# Editing a minibinder against a fructose-specific IIA protein

The target is the fructose-specific IIA component of a bacterial phosphotransferase system (PTS).

Target sequence: MIVSEEQLFLNQHLSTKAEVLAFIADKAAEIGITTNSAQVERDLWAREKEYATAVQQLIAIPHAKTEAISEAKLLFIRLVDPIDWESNEGFQAQAIFAILVPASEASQQHLKILSSVAVNLLEEAFQEQILTIQTEHELMNYLKDNLEGELI

Starting binder sequence: QNREELKELFNEAMEEIEEEIRELEEALAELEEDDDDDEDEVDELEELIEQKKRLKNFLKGDYKWFLSNQ

The predicted pose of the binder on its target:
Amino acid sequence: MIVSEEQLFLNQHLSTKAEVLAFIADKAAEIGITTNSAQVERDLWAREKEYATAVQQLIAIPHAKTEAISEAKLLFIRLVDPIDWESNEGFQAQAIFAILVPASEASQQHLKILSSVAVNLLEEAFQEQILTIQTEHELMNYLKDNLEGELI
Amino acid sequence: QNREELKELFNEAMEEIEEEIRELEEALAELEEDDDDDEDEVDELEELIEQKKRLKNFLKGDYKWFLSNQ
């Protein structure tokens, strides 16, 4: 499954982009998505250094094409307080979609996940829900209903 | 074959974003021709249009980034 309830992390107290990228890598290892969290973190930074992944105020989509992953995964992190995402626009991040894809067939799965999230972000209702739903279980049901079936 | 499916998904997403941008730009143009328009409403439409354009450029740039690392 590209996303599951164990990949949703609400109410997190992280203060910097670096802490968030490290958190993503650490949680990927903790839940068994990778055995090499250091590589995941490096690959997240490799993408981030091209240009910051804040797509709009409060929303960021950090992502990695990595050899450390065998299946595409989407993690979601929501912070208690928005943080600086170091973009040229000065955007903060509070809702974070982390997309991890295997390096070997990455383009198809990455774009499929990114496009689904992007199309949903066109809707103000989607933006409001990902910032306000209070439990991981409810959020999983919401994402299941709104992201395309091949993702879930 | 999966590459054609990927292209179609990308094009569909881009077309959807572009259509929303066009609709917002038309609404903005109509609003700006009205002498009694609210400056806050104009600013909100302009911000929304820029938000959608940034999303479009992000998706396009990311698509290119992934293709270049094949």

All structures and effects described here are a model's predictions, not measurements, and real binding may differ.

## Along the binder's second helix

What does Y63H, in the binder's second helix, do to the starting design? It ranks about the same, so the starting design remains the reference, the best so far on which each round builds. The binder's Tyr63 rests against the target's Leu111, which the smaller histidine only grazes. The binder's Leu9 picks up a contact with that leucine, perhaps compensating.

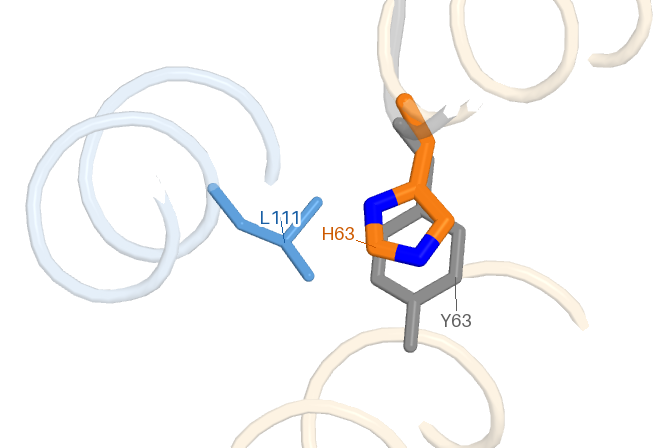
Y63H beside the target's Leu111, with the old side chain in gray, the new one in orange and target residues in blue. The close-ups each come from a single predicted structure, whose polar contacts are dashed; only those that persist from model to model count as bonds in the text.

How do E20N in the first helix and R54H and G61I in the second fare together? The design ranks better and becomes the reference. The binder's Glu20 sits near a like charge, the target's Glu123; neutral asparagine removes that pairing and lies against the target's Leu122. Histidine at 54 keeps arginine's contact with the target's Phe91, adds Val55 and Glu89, and hydrogen bonds to the backbone of Ala54. Isoleucine at 61 gives the target's Tyr51 a nonpolar partner where glycine offers almost nothing. Each edit is plausible, but none is tested alone.

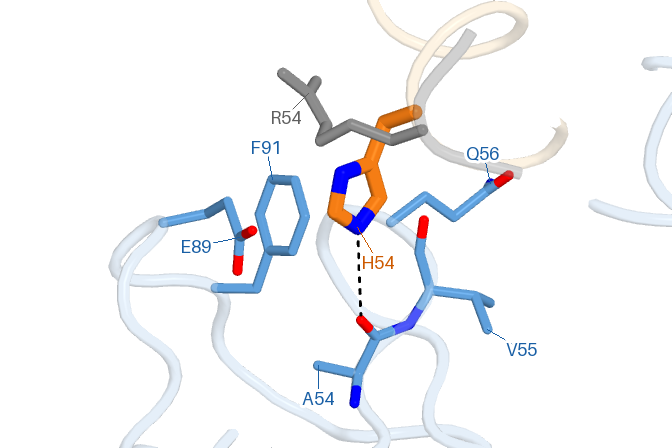
R54H with the target's Ala54, Val55, Glu89 and Phe91.

What about L59M, in the second helix? Computed binding goes up, and the edit is carried forward. Leucine here touches the target's Ala118, while methionine reaches both Ala118 and Leu114. Its longer, flexible side chain probably fits this nonpolar patch more fully. Further along, the binder's Gln70 gains a hydrogen bond to the target's Ser107.

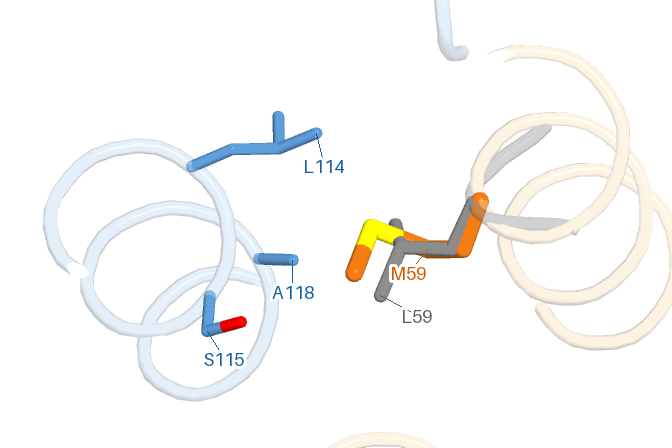
L59M with the target's Leu114, Ser115 and Ala118.

And the neighboring edit, F58D? It is far inferior by the score, and the reference keeps Phe58. That ring nestles among the target's Tyr51, Thr53, Val55 and Leu114. With aspartate, the model cannot place the binder reliably. The likely cause is the loss of a large nonpolar side chain, compounded by a charge that is costly to bury.

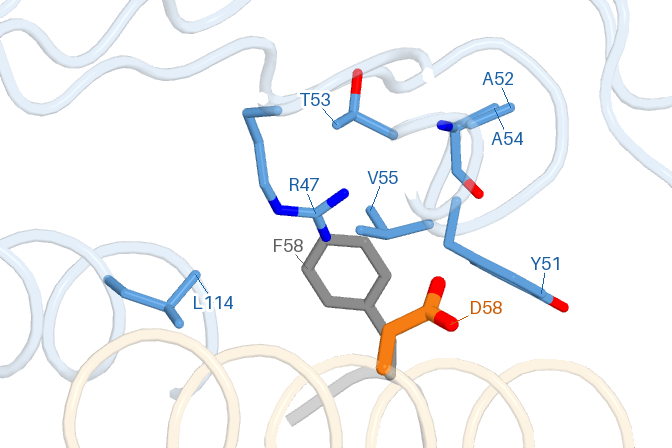
F58D with the target's Tyr51, Thr53, Val55 and Leu114.

How does F66I, near the end of the same helix, compare? The ranking hardly moves, and Phe66 stays. Its ring lies against the target's Lys65, Ala106 and His110. Isoleucine keeps His110, adds Ser107 and Leu111, and hydrogen bonds to Ser107 through the backbone. Nearby contacts rearrange, with the binder's Asp62 and Gln70 each losing a hydrogen bond, so gains and losses may cancel.

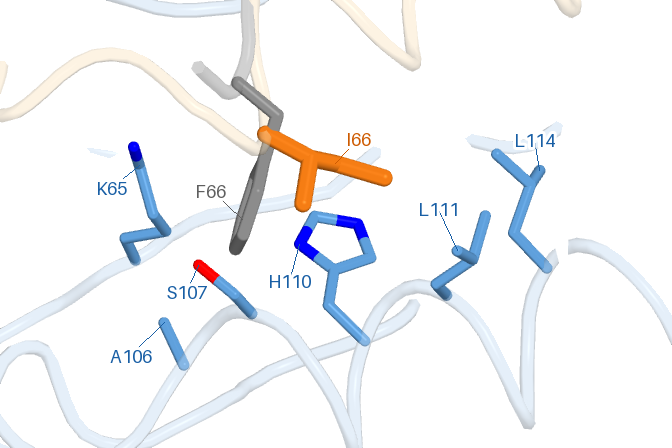
F66I with the target's Lys65, Ala106, Ser107, His110 and Leu111.

## Polar and nonpolar contacts on both helices

What happens with L48A, K52R and D62S, all in the second helix? Computed binding holds level, and the reference is unchanged. The binder's Leu48 only brushes the target's Glu124, so alanine gives up little. Arginine at 52 keeps lysine's hydrogen bond to the backbone of the target's Leu122, though not the one to Leu121. The binder's Asp62 forms a salt bridge with the target's Arg47, hydrogen bonds to His63 and His110, and touches Leu114. Serine retains only hydrogen bonds to Arg47 and His63, which suggests that the salt bridge is dispensable in this combination.

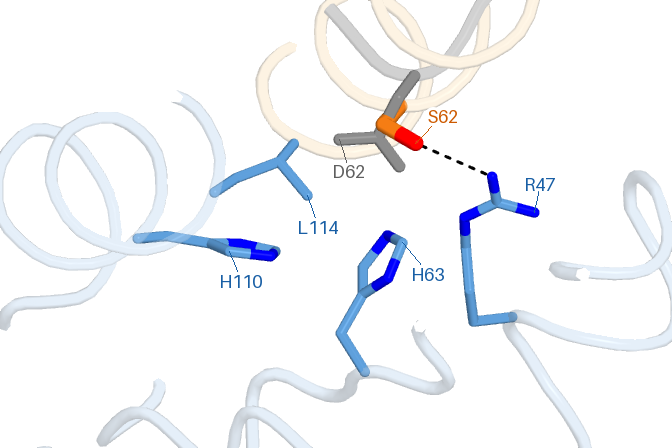
D62S with the target's Arg47, His63, His110 and Leu114.

Where do L6F in the first helix and F58A and W65H in the second leave the design? It ranks far worse and is dropped, with no dependable bound structure to inspect. In the reference, the binder's Leu6 fits against the target's Ser107, Gln108 and Leu111, and the binder's Trp65 covers the target's Arg47 and Glu50. Stripping the ring from binder position 58 is a natural suspect after F58D, but the other edits could also contribute.

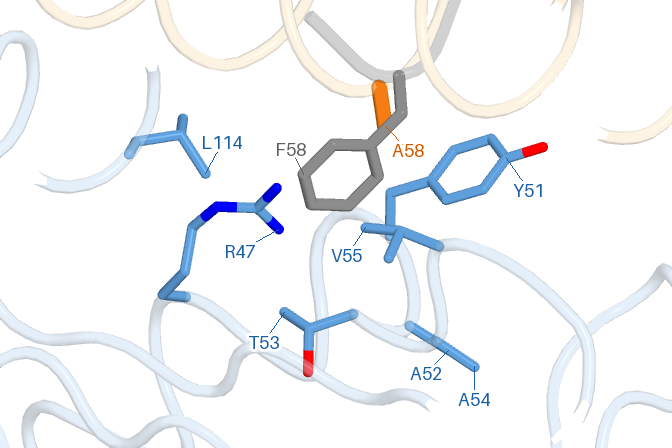
F58A with the target's Tyr51, Thr53, Val55 and Leu114.

What is the effect of L9M and I17F in the first helix, joined by W65Y in the second? Computed binding goes down sharply, so the reference stands. Methionine at 9 still meets the target's Leu111 and Lys112, and tyrosine at 65 still meets Arg47 and Glu50. Phenylalanine at 17 extends isoleucine's contact with the target's Leu122 to Ala118 and Val119. The binder's His54 loses its hydrogen bond to the target's backbone, but the contacts do not really explain so large a fall.

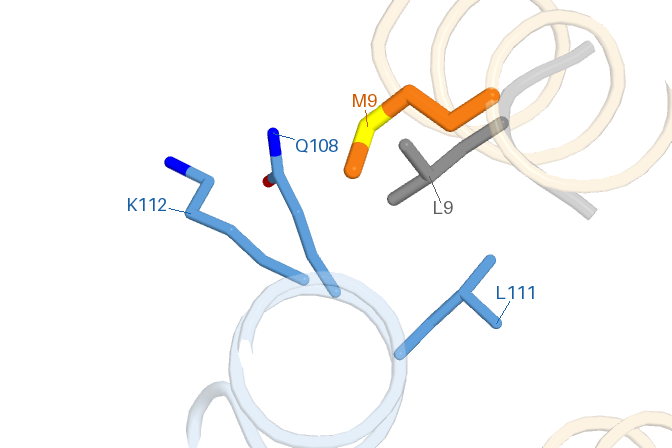
L9M with the target's Gln108, Leu111 and Lys112.

How about L6V, H54R, L55K and Q70Y, spread along the binder? The result is far inferior by the score and is set aside. No trustworthy placement emerges, so only the old contacts offer clues. The edits shorten the binder's Leu6, undo the histidine at 54, and replace Gln70, which bonds to the target's Ser107. They also put a charge where the binder's Leu55 meets the target's nonpolar Ala118. That looks costly, although the round cannot isolate it.

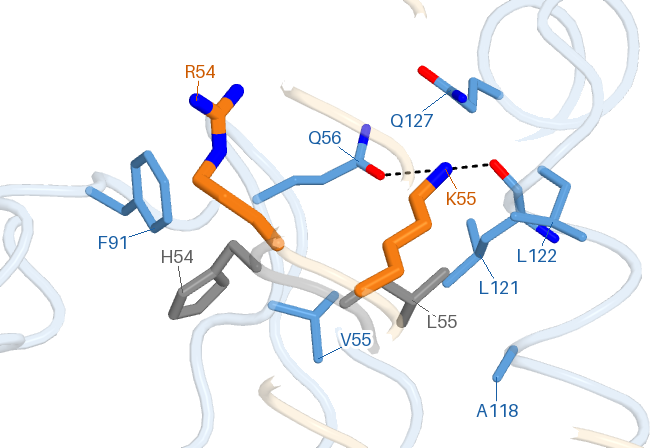
H54R and L55K with the target's Val55, Phe91, Ala118 and Leu122.

## Around the target's helix from Gln108 to Glu124

What does E44R, early in the second helix, change? The design ranks level with the reference, and the edit is not kept. The binder's Glu44 has no lasting contact with the target, whereas arginine forms a salt bridge with the target's Glu124. An ion pair at the edge of an interface competes with water, which may be why it earns nothing.

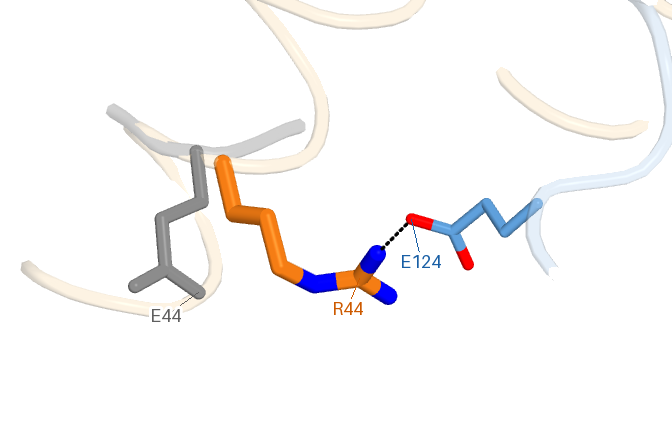
E44R with the target's Glu124.

How do L6Y and L9T in the first helix perform alongside K52I in the second? The design ranks worse and is discarded. Tyrosine at 6 keeps the target's Gln108 and gains Lys112, but loses Ser107 and Leu111. Threonine at 9 leaves Leu111 and Lys112 and merely skims Ser115. Isoleucine at 52 still touches the target's Leu122, but its side chain cannot make lysine's hydrogen bonds. Either the lost packing around Leu111 or the lost bonds could account for the decline.

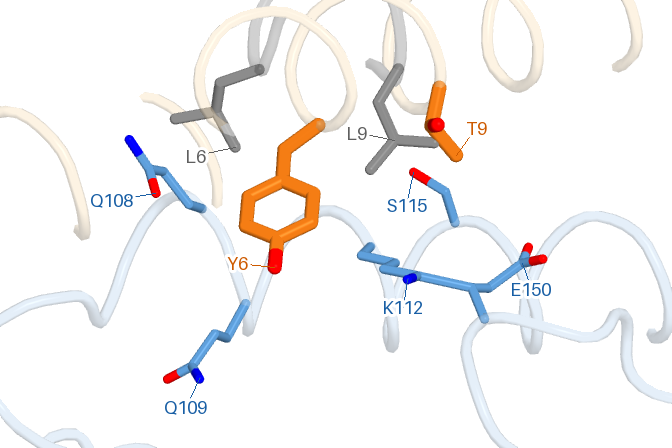
L6Y and L9T with the target's Gln108, Lys112 and Ser115, the old binder laid onto the new pose.

What does K52R do on its own? Computed binding is essentially unchanged, so lysine stays for this round. Both side chains lie against the target's Leu122 and hydrogen bond to its backbone, though arginine misses the bond to Leu121. Each offers a long stem and a hydrogen-donating tip, which probably makes them interchangeable here.

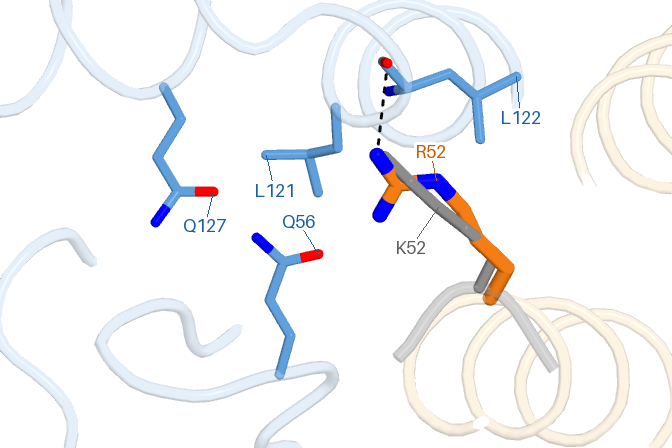
K52R with the target's Gln56, Leu121 and Leu122.

And when K52R comes with Q51E beside it, plus A13V and E16K in the first helix? This design is superior by the score, and all four edits enter the reference. Valine at 13 packs against the target's Ser115 and Val119, which alanine scarcely reaches. Lysine at 16 keeps glutamate's contact with Val119 and adds a salt bridge to the target's Glu150. Glutamate at 51 stays against the target's Gln56 and gains a hydrogen bond to the backbone of Gln57. Arginine at 52 now bonds to both the Leu121 and Leu122 backbones. Since K52R alone is neutral, the gain probably comes from the other edits or from the combination.

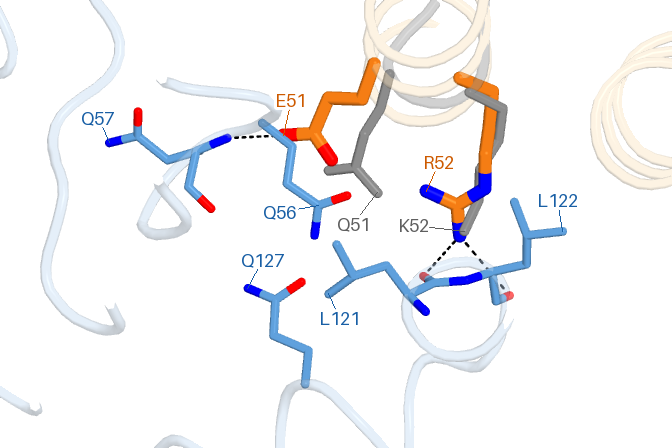
K52R and Q51E with the target's Gln56, Gln57, Leu121 and Leu122.

## The first helix and its partner

What follows from F10H and V13P in the first helix, with R52Q and D62Q in the second? Computed binding goes down steeply, and none is retained. Histidine at 10 loses phenylalanine's faint contact with the target's Leu111. Proline at 13 loses the target's Val119 and, lacking a backbone NH, may disturb its own helix. Glutamine at 52 gives up the bonds to the target's backbone. Glutamine at 62 still hydrogen bonds to the target's Arg47 and His63, but loses the salt bridge and the bond to His110. Serine is tolerated there with similar losses, so the other edits seem likelier causes.

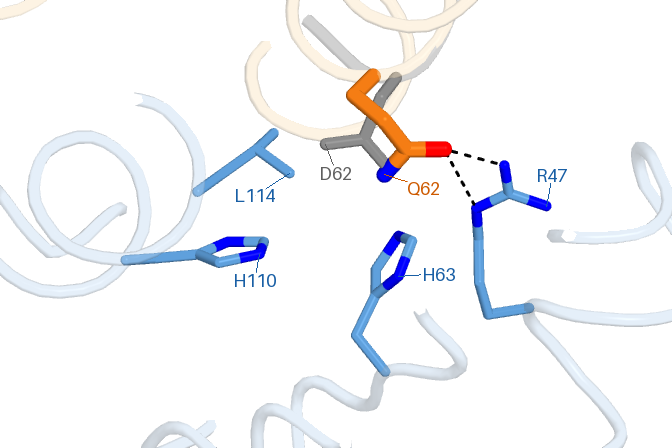
D62Q with the target's Arg47, His63, His110 and Leu114.

What does F10Y do in the first helix? It ties with the reference, which keeps Phe10. Either ring makes only glancing contact with the target's Leu111, and the added hydroxyl finds no partner on the target.

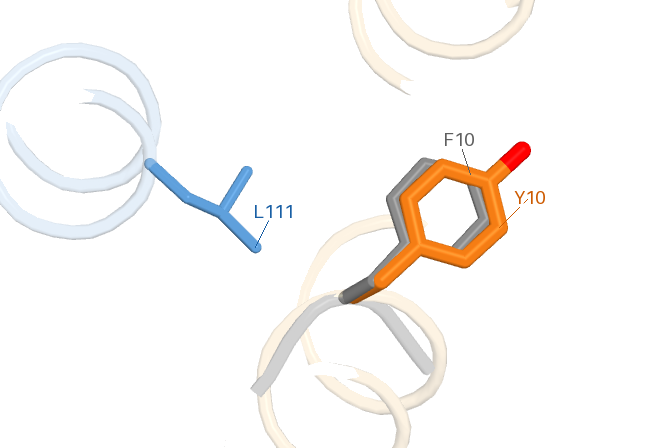
F10Y with the target's Leu111.

How does N2G, at the start of that helix, rank? It comes out about even and is not adopted. Asparagine only just reaches the target's Gln108, while glycine hydrogen bonds to it through the backbone. Helix ends often fray, so a bond here may be worth little.

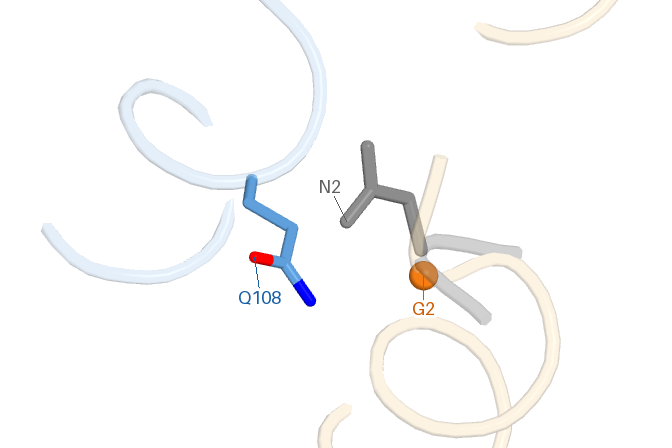
N2G with the target's Gln108.

## The aromatic face of the second helix

What comes of R52E, F58R, Y63W and N69H together? The design ranks far worse, leaving the reference in place, and the model finds no convincing bound arrangement. Glutamate at 52 cannot donate arginine's hydrogen bonds, and arginine at 58 brings charge to the site lined by the target's Thr53, Val55 and Leu114. The other edits enlarge the ring against the target's Leu111 and alter a marginal contact with its Lys65. The first two look most damaging, but their effects cannot be separated.

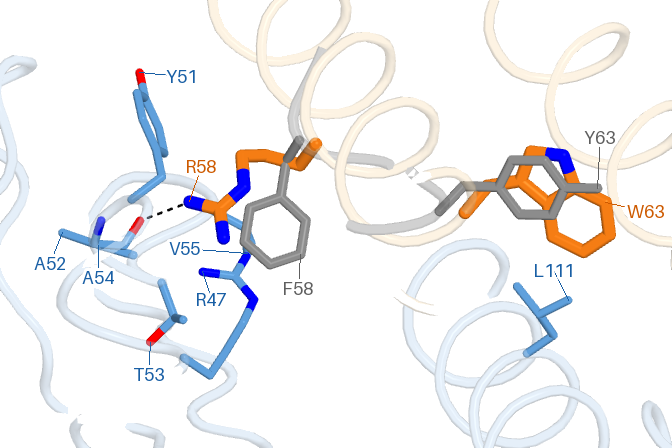
F58R and Y63W with the target's Tyr51, Thr53, Val55 and Leu111.

How do E51Q, F58T, W65Q and F66H fare? They are far inferior by the score and are not carried forward. Glutamine at 51 preserves glutamate's contacts and adds the target's Phe91. Threonine at 58 keeps the target's Val55 but loses Thr53 and Leu114. Glutamine at 65 trades tryptophan's packing on the target's Arg47 and Glu50 for a hydrogen bond to Glu50. Histidine at 66 keeps the target's His110 and gains Leu111, but leaves His63 and Lys65. Shrinking three large aromatic side chains at once plausibly removes too much packing.

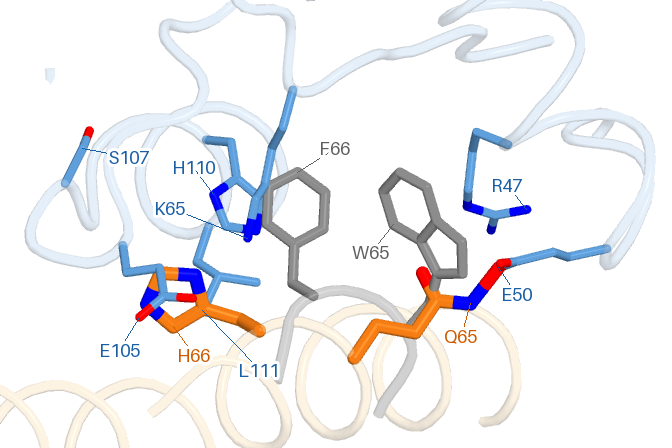
F66H and W65Q with the target's Arg47, Glu50, Lys65, His110 and Leu111.

## What this target wants from a binder

The best design overall carries A13V, E16K, E20N, Q51E, K52R, R54H, L59M and G61I. It ranks far better than the start, and its interface is predicted with confidence.

Final binder sequence: QNREELKELFNEVMEKIEENIRELEEALAELEEDDDDDEDEVDELEELIEERKHLKNFMKIDYKWFLSNQ

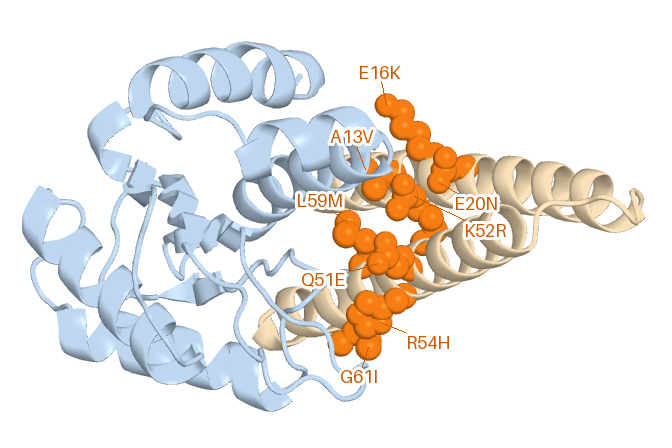
The final complex, with the target in pale blue, the binder in pale orange and side chains that differ from the start as orange spheres.

The predictions favor nonpolar side chains along the target's helix from Leu111 to Leu122, supplied by the binder's Leu6, Leu9, Val13, Ile17, Leu55 and Met59. Methionine at 59 is the only improvement traced to a single edit. The binder's Phe58, beside the target's Thr53, Val55 and Leu114, appears central: every design that replaces it ranks far worse, though only aspartate is tested alone. The binder's Trp65 also looks worth keeping over the target's Arg47 and Glu50, but that evidence comes entirely from combined edits.

Around this core, the predictions favor lysine or arginine at binder position 52 to bond with the target's backbone at Leu122, and a small polar residue at 62 facing the target's Arg47 and His63. The binder's Asn20, His54 and Ile61 help as one group, and Val13, Lys16, Glu51 and Arg52 as another. Binder positions 10, 63 and 66 each tolerate the one substitution tested alone.

The modelled results argue against charged or small side chains at binder position 58 and, less directly, against charge at 55, proline within the first helix and the loss of several aromatic rings together. They also give little reason to chase isolated polar contacts at the rim, since those from binder positions 2 and 44 leave computed binding where it is.